Mutating a minibinder against Regulator of G-protein signaling 3

The starting design is an 83-residue minibinder that rests two helices against Regulator of G-protein signaling 3. Every structure and every effect on binding described here is predicted by computation, not measured.

Target: MEMFSRQQKQLLLLSFANVPSFLHRPTPEEALKWGDSLEKLLLHKYGLAAFRAFLRTEFSEENLEFWLACEEFKKIKSQSKMVSKAKKIFAEYIAIQSCKEVNLDSYTREHTKENLQNITRSCFDLAQKRIYGLMEKDSYPRFLRSDLYLDIINQKKGSSPL

Starting design: GEDEDEEEEELRFDFLNKAKYLRRLFRKLRKARAAGDEAAVAPLLYLIIRTFLDIKRFFEQNLKNFRYAQRIMRELEEQMARV

Computed backbone of the complex, before any changes:
Amino acid sequence: MEMFSRQQKQLLLLSFANVPSFLHRPTPEEALKWGDSLEKLLLHKYGLAAFRAFLRTEFSEENLEFWLACEEFKKIKSQSKMVSKAKKIFAEYIAIQSCKEVNLDSYTREHTKENLQNITRSCFDLAQKRIYGLMEKDSYPRFLRSDLYLDIINQKKGSSPL
Amino acid sequence: GEDEDEEEEELRFDFLNKAKYLRRLFRKLRKARAAGDEAAVAPLLYLIIRTFLDIKRFFEQNLKNFRYAQRIMRELEEQMARV
Repeated sequence: MEMFSRQQKQLLLLSFANVPSFLHRPTPEEALKWGDSLEKLLLHKYGLAAFRAFLRTEFSEENLEFWLACEEFKKIKSQSKMVSKAKKIFAEYIAIQSCKEVNLDSYTREHTKENLQNITRSCFDLAQKRIYGLMEKDSYPRFLRSDLYLDIINQKKGSSPL
Repeated sequence: GEDEDEEEEELRFDFLNKAKYLRRLFRKLRKARAAGDEAAVAPLLYLIIRTFLDIKRFFEQNLKNFRYAQRIMRELEEQMARV
């Protein structure tokens, strides 16, 4: 038990060390707002990096990566690039037994597969909403209780991401 | 009443999502072992054990009398034995 807890702390520290150095550390007041909603957390550059680091310690980073890939997909202007990207997202995150398979119900998976017959900007919207809901219900509350988040909002003397 | 039905549906939803997460961790452990990724094995084992214990506590507190939950717990216990 203690050995696993120490190893979990080391994984968290290593994940936090991957936060780009150009990101300004938030004030506690800024970080407290992340507790208002998952949306506020994901819109803050430092908050997003912290949440990614937390998800790595839970081996659930693919949920966030999928959500972010869908956000970038919706910004694509070229139809040919949109078609290519949609097929890659589906193969990587949605196809059964894919490398980074996210947890979707059968209806959402089939609905998304059918959308690939005529790819539009909205083809992943249902899947994206479902994955957002999973993070909001499960990993987001655990992040708010994590030492990572609590250390940021408490801003203790001597505490360091390093 | 209607409030009790909504509370039960939320408990069912939470339980099913927790179970799905643990099943995914079992798959990740199998993949890590097959790939020889020794660095991932110990963290995955820790998380699997912690997650299973959390699920078991949630089940016993909220869902111990529900047949679907009892069946899922038996499956998860069988998978834990193969970890």

On the binder's first helix, Asp14 and Arg24 form salt bridges with target Lys137 and Glu62, respectively. Lys20 lies against target Asn103, Tyr21 hydrogen-bonds to the backbone of target Glu58, and Lys28 reaches target Phe59 and Glu62. On the second helix, Leu44 and Leu47 cover target Phe59, Pro43 touches target Leu11, and Tyr46 leans on target Phe4 and Gln8. Binder Arg50 pairs with target Glu58, close to the like charge of target Arg142.

What happens when binder arginine 24 is mutated to lysine?

Result: The candidate ranks better and becomes the best design so far. Lysine keeps the salt bridge to target Glu62, and also rests on target Phe59 and hydrogen-bonds to its backbone, so a compact amine may fit here more easily than arginine's broad tip. Elsewhere, binder Glu10, Phe13 and Asn17 pick up target Arg130, Leu104 and Asn103, respectively, while Lys28 loses its salt bridge.

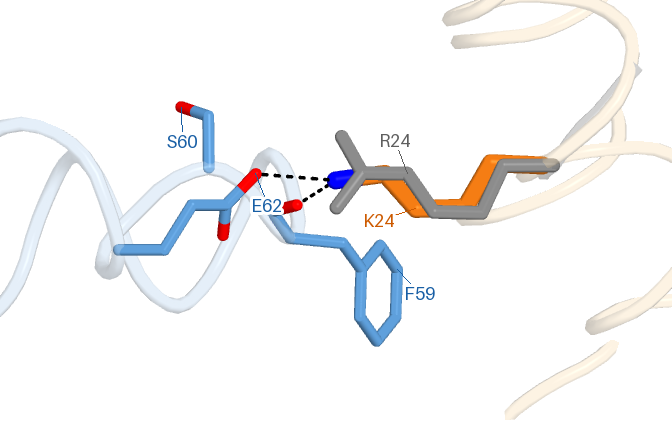
Arginine 24 to lysine, with the old binder overlaid on the new pose, the old side chain gray, the new one orange, and target Phe59, Ser60 and Glu62 blue. Dashes in these pictures mark polar contacts in a single prediction; only those that persist from model to model count as bonds in the text.

What does glutamate 10 to aspartate do?

Result: The ranking is essentially unchanged, and Glu10 stays. The shorter side chain gives up the salt bridge to target Arg130 and finds no lasting partner, which suggests that this pairing is dispensable.

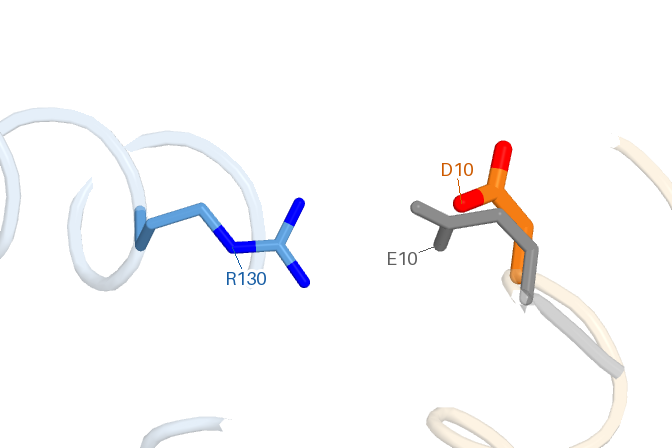
Glutamate 10 to aspartate, shown with target Arg130.

How does lysine 20 to methionine fare?

Result: It is predicted to weaken binding. Methionine still lies against target Asn103, but loses lysine's hydrogen bond to it and the salt bridge to target Glu101. Binder Glu10 and Phe13 also lose contacts. This polar target loop seems to need the charged tip as well as the hydrocarbon stem.

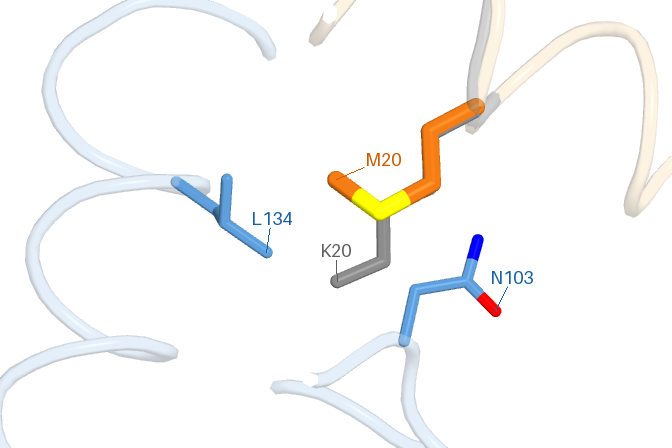
Lysine 20 to methionine near target Asn103 and Leu134, with the old binder overlaid on the new pose.

What about glutamate 10 to serine?

Result: This candidate underperforms in silico. The salt bridge to target Arg130 goes, and binder Phe13 comes away from target Leu134. Aspartate loses the same bridge at no clear cost, so the difference may lie in keeping a negative charge near this basic patch, or in the lost packing.

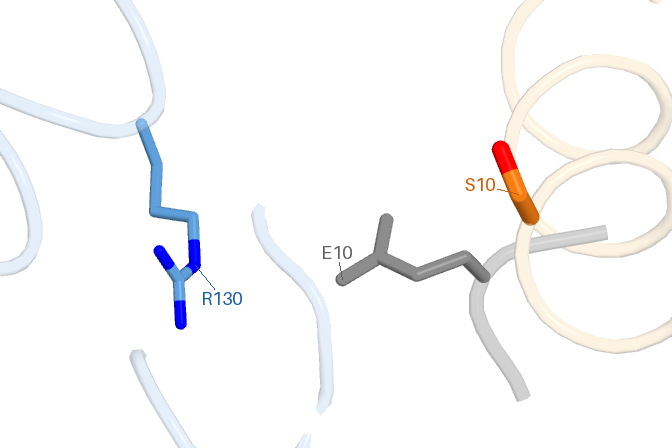
Glutamate 10 to serine, shown with target Arg130.

How does the design respond to tyrosine 21 to histidine?

Result: Predicted binding is about the same, so Tyr21 remains. Histidine keeps the hydrogen bond to the backbone of target Glu58 and settles against that residue, suggesting that either polar ring can serve. Binder Glu10 and Lys18 gain salt bridges to target Lys137 and Asp138, though Lys18 also nears the positive target Arg142.

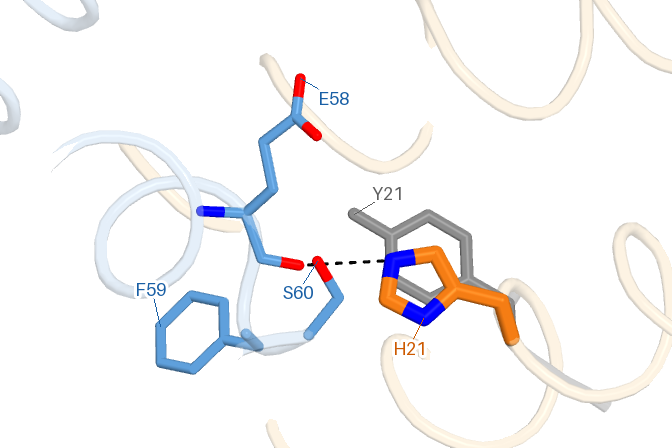
Tyrosine 21 to histidine beside target Glu58, Phe59 and Ser60.

What comes of combining tyrosine 46 to asparagine with leucine 47 to tyrosine?

Result: A large predicted loss. In the best design so far, Tyr46 lies against target Met3 and Phe4, and Leu47 against target Glu58 and Phe59. The mutated binder cannot be placed reliably, so its contacts are unknown. Removing one ring may cost packing and adding the other may cause crowding, but the effects cannot be separated.

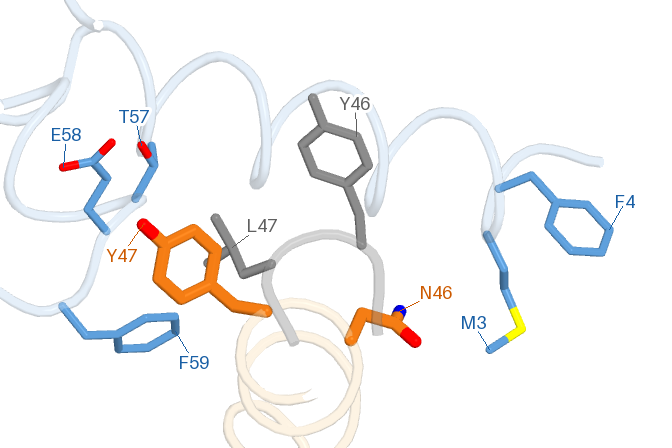
Tyrosine 46 to asparagine and leucine 47 to tyrosine, with target Met3, Phe4, Thr57, Glu58 and Phe59.

What is the effect of arginine 50 to lysine?

Result: The candidate ranks far worse. Arg50 pairs with target Glu58 from the second helix, and with lysine there is no trustworthy pose to inspect. Since the charge is preserved, arginine's reach or its flat hydrogen-bonding group is probably what counts.

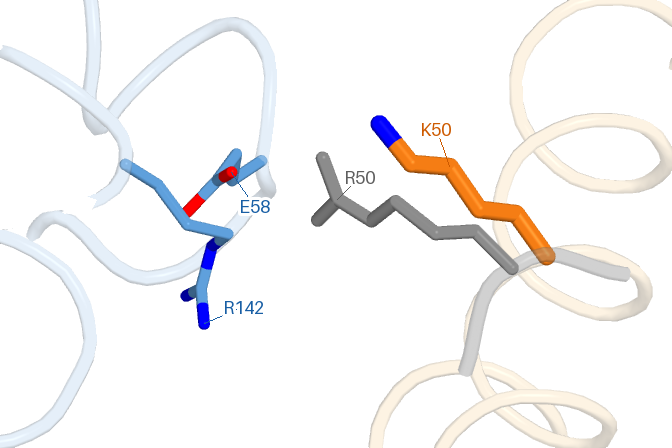
Arginine 50 to lysine, with target Glu58 and Arg142.

How do phenylalanine 13 to tyrosine and proline 43 to glutamine perform together?

Result: The modelled interaction gets stronger, and both mutations are carried forward. Tyr13 keeps the old ring's contacts with target Asp105 and Leu134, though not Leu104. Pro43 has no consistent partner by this stage, whereas Gln43 hydrogen-bonds to the backbone of target Thr57. Replacing proline may also steady the second helix, but neither mutation can be credited alone.

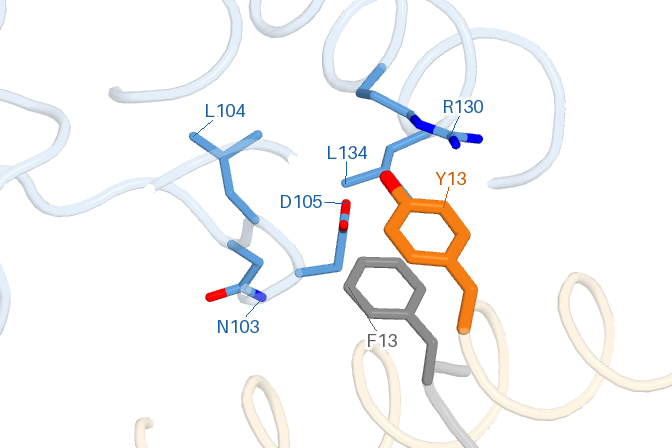
Phenylalanine 13 to tyrosine among target Asn103, Leu104, Asp105, Arg130 and Leu134.

What follows from asparagine 62 to tyrosine on the binder?

Result: The ranking holds about level, and the mutation is left behind. Neither side chain makes lasting contact with the target from this part of the second helix.

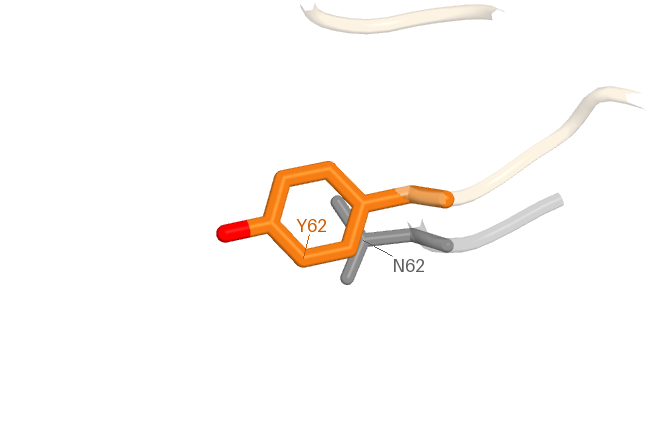
Asparagine 62 to tyrosine, with no target residue near enough to show.

Where does tyrosine 46 to histidine leave the design?

Result: It ranks worse. Neither ring touches the target consistently in the current pose, so the contacts do not explain the loss.

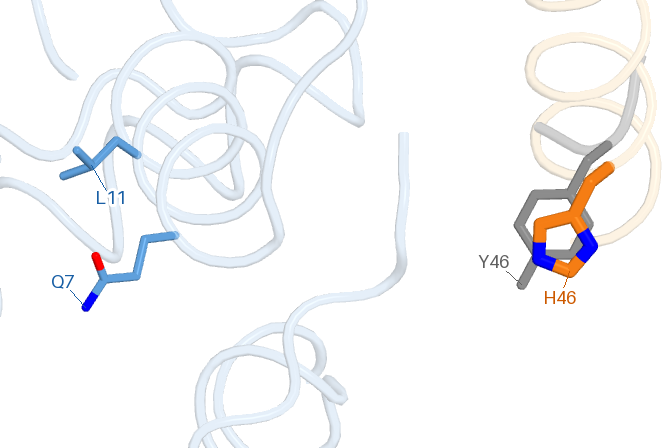
Tyrosine 46 to histidine, shown with target Gln7 and Leu11.

What happens with lysine 24 to glycine?

Result: The modelled interaction gets weaker. The salt bridge to target Glu62 and the hydrogen bond to the backbone of target Phe59 disappear, and glycine only grazes target Asn103. The binder shifts, its Lys28 taking over those interactions while Tyr13 leaves target Asp105 and Leu134. Lys24 appears to help hold the first helix in position.

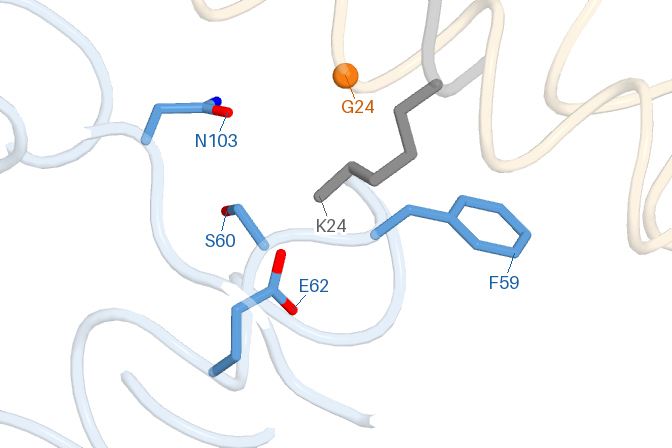
Lysine 24 to glycine, with target Phe59, Ser60, Glu62 and Asn103.

How does lysine 28 to methionine compare?

Result: There is no clear predicted change, and Lys28 stays. Both side chains lie against target Phe59. In this pose lysine seems to contribute mainly its hydrocarbon stem, which methionine can mimic.

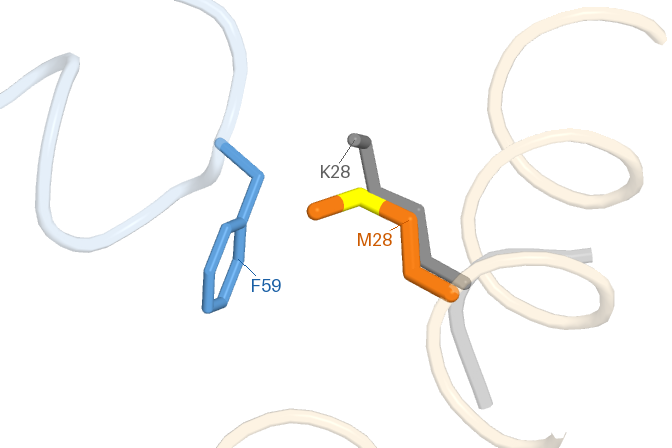
Lysine 28 to methionine beside target Phe59.

What does leucine 47 to valine do?

Result: It outperforms the best design so far in silico and takes its place. Valine touches target Glu58 and Phe59, as leucine does, and the contact changes come on the first helix. Binder Lys18 gains a salt bridge to target Asp138, Lys24 moves its hydrogen bond from the backbone of target Phe59 to that of Glu101, and Lys20 escapes the like charge of target Arg109, although Tyr13 loses target Leu134. The smaller side chain may let the whole binder settle differently.

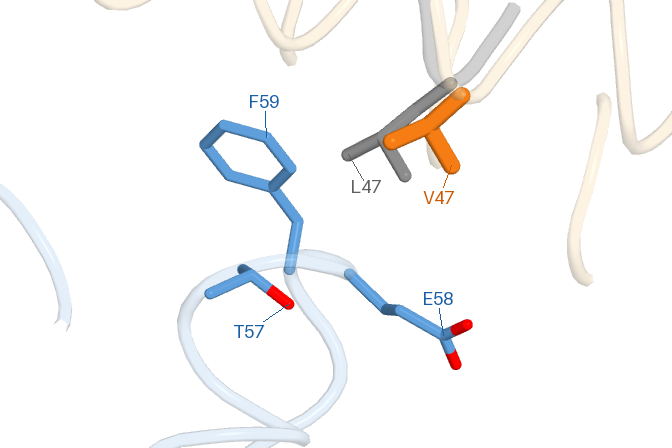
Leucine 47 to valine beside target Thr57, Glu58 and Phe59.

What about glutamate 8 to leucine?

Result: The candidate ranks about the same and is not kept. Neither residue engages the target from this spot on the first helix, and a new contact between binder Gln43 and target Phe4 brings no evident benefit.

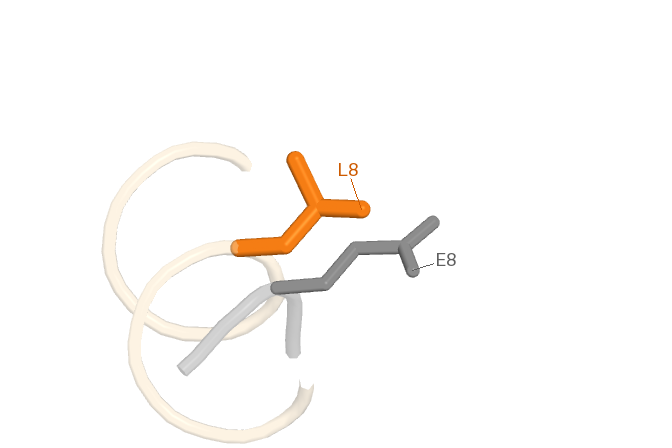
Glutamate 8 to leucine, with no target residue close enough to draw.

How does tyrosine 13 to tryptophan fare?

Result: It is predicted to weaken binding. Tyrosine rests on target Asp105, and tryptophan extends to target Arg130 and Leu134 as well. The wider contact does not account for the loss, though the bulkier ring might cover charged groups that are better left in water.

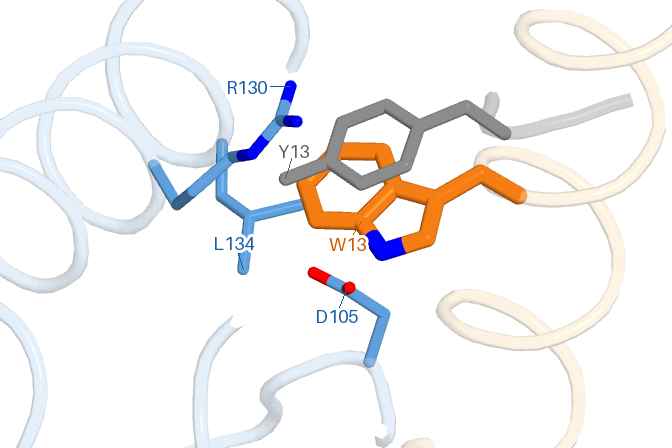
Tyrosine 13 to tryptophan, with target Asp105, Arg130 and Leu134.

What is the joint effect of glutamine 43 to methionine and phenylalanine 59 to glutamine on the binder?

Result: The pair underperforms by a wide margin in silico. Met43 touches target Leu11, Thr57 and Phe59, but lacks glutamine's hydrogen bond to the Thr57 backbone. Binder position 59 has no regular target contact before or after, so any harm there may come through the binder's own fold. Either mutation, or both, could be responsible.

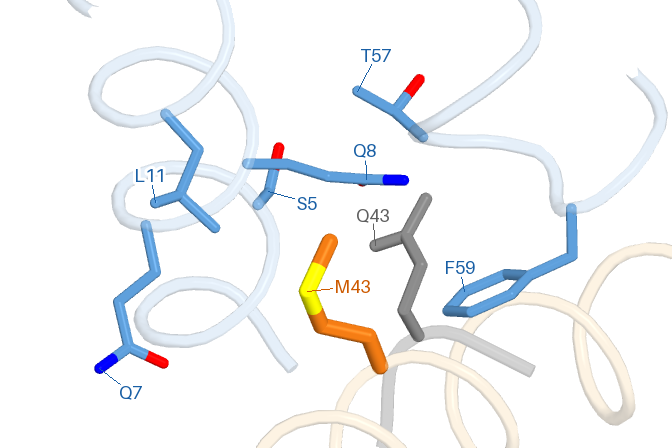
Glutamine 43 to methionine among target Gln7, Gln8, Leu11, Thr57 and Phe59.

What happens when aspartate 14 to glutamate accompanies valine 47 to leucine?

Result: A predicted loss. Glu14 touches target Lys137 without forming aspartate's salt bridge, while Leu47 keeps valine's neighbours. Binder Glu10 and Tyr13 gain contacts, but Lys20 and Lys24 lose hydrogen bonds to the backbone of target Leu104 and Glu101. Restoring leucine reverses an earlier predicted gain, so the loss cannot be pinned on Glu14.

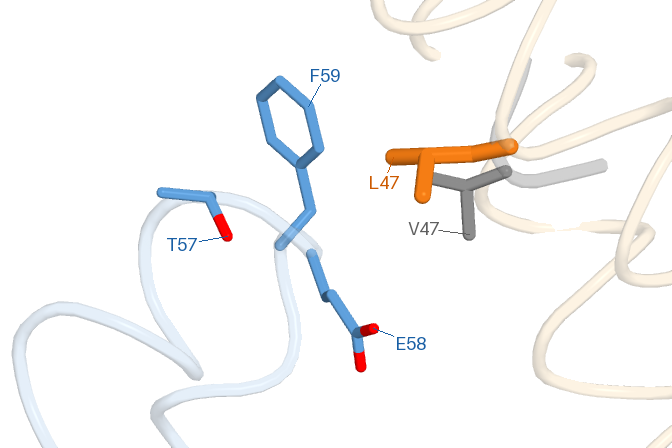
Valine 47 to leucine beside target Thr57, Glu58 and Phe59.

The best design overall carries arginine 24 to lysine, phenylalanine 13 to tyrosine, proline 43 to glutamine and leucine 47 to valine. It ranks far better than the start, and its interface is predicted with confidence.

Final design: GEDEDEEEEELRYDFLNKAKYLRKLFRKLRKARAAGDEAAVAQLLYVIIRTFLDIKRFFEQNLKNFRYAQRIMRELEEQMARV

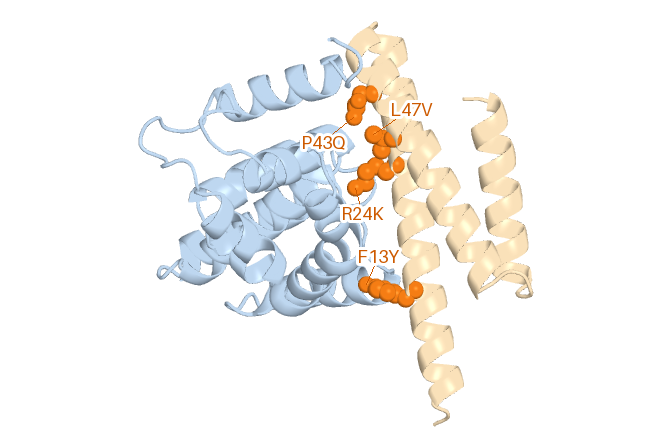
The final complex, with the target pale blue, the binder pale orange and the side chains that differ from the start as orange spheres.

Against this target, the predictions favor a first helix that offers charged and hydrogen-bonding groups. Lysines at binder positions 20 and 24 engage the target loop from Glu101 to Leu104, and Lys24 also pairs with target Glu62. Acids at 10 and 14 face target Lys137, and Lys18 meets target Asp138. Position 21 accepts tyrosine or histidine to bond with the backbone of target Glu58, while position 13 suits a ring smaller than tryptophan.

On the second helix, they favor compact hydrophobic packing around target Phe59, from Leu44 and Val47, helped by lysine or methionine at 28 on the first helix. Flanking that patch are Arg50, paired with target Glu58, and Gln43, bonded to the backbone of target Thr57, though Gln43 is only tested alongside other mutations.

The predictions argue against lysine at 50, glycine at 24, methionine at 20, serine at 10 and histidine at 46, and show nothing gained from the mutations at 8 and 62, away from the interface. They also favor choosing each positive side chain for its site: lysine at 24, but arginine at 50.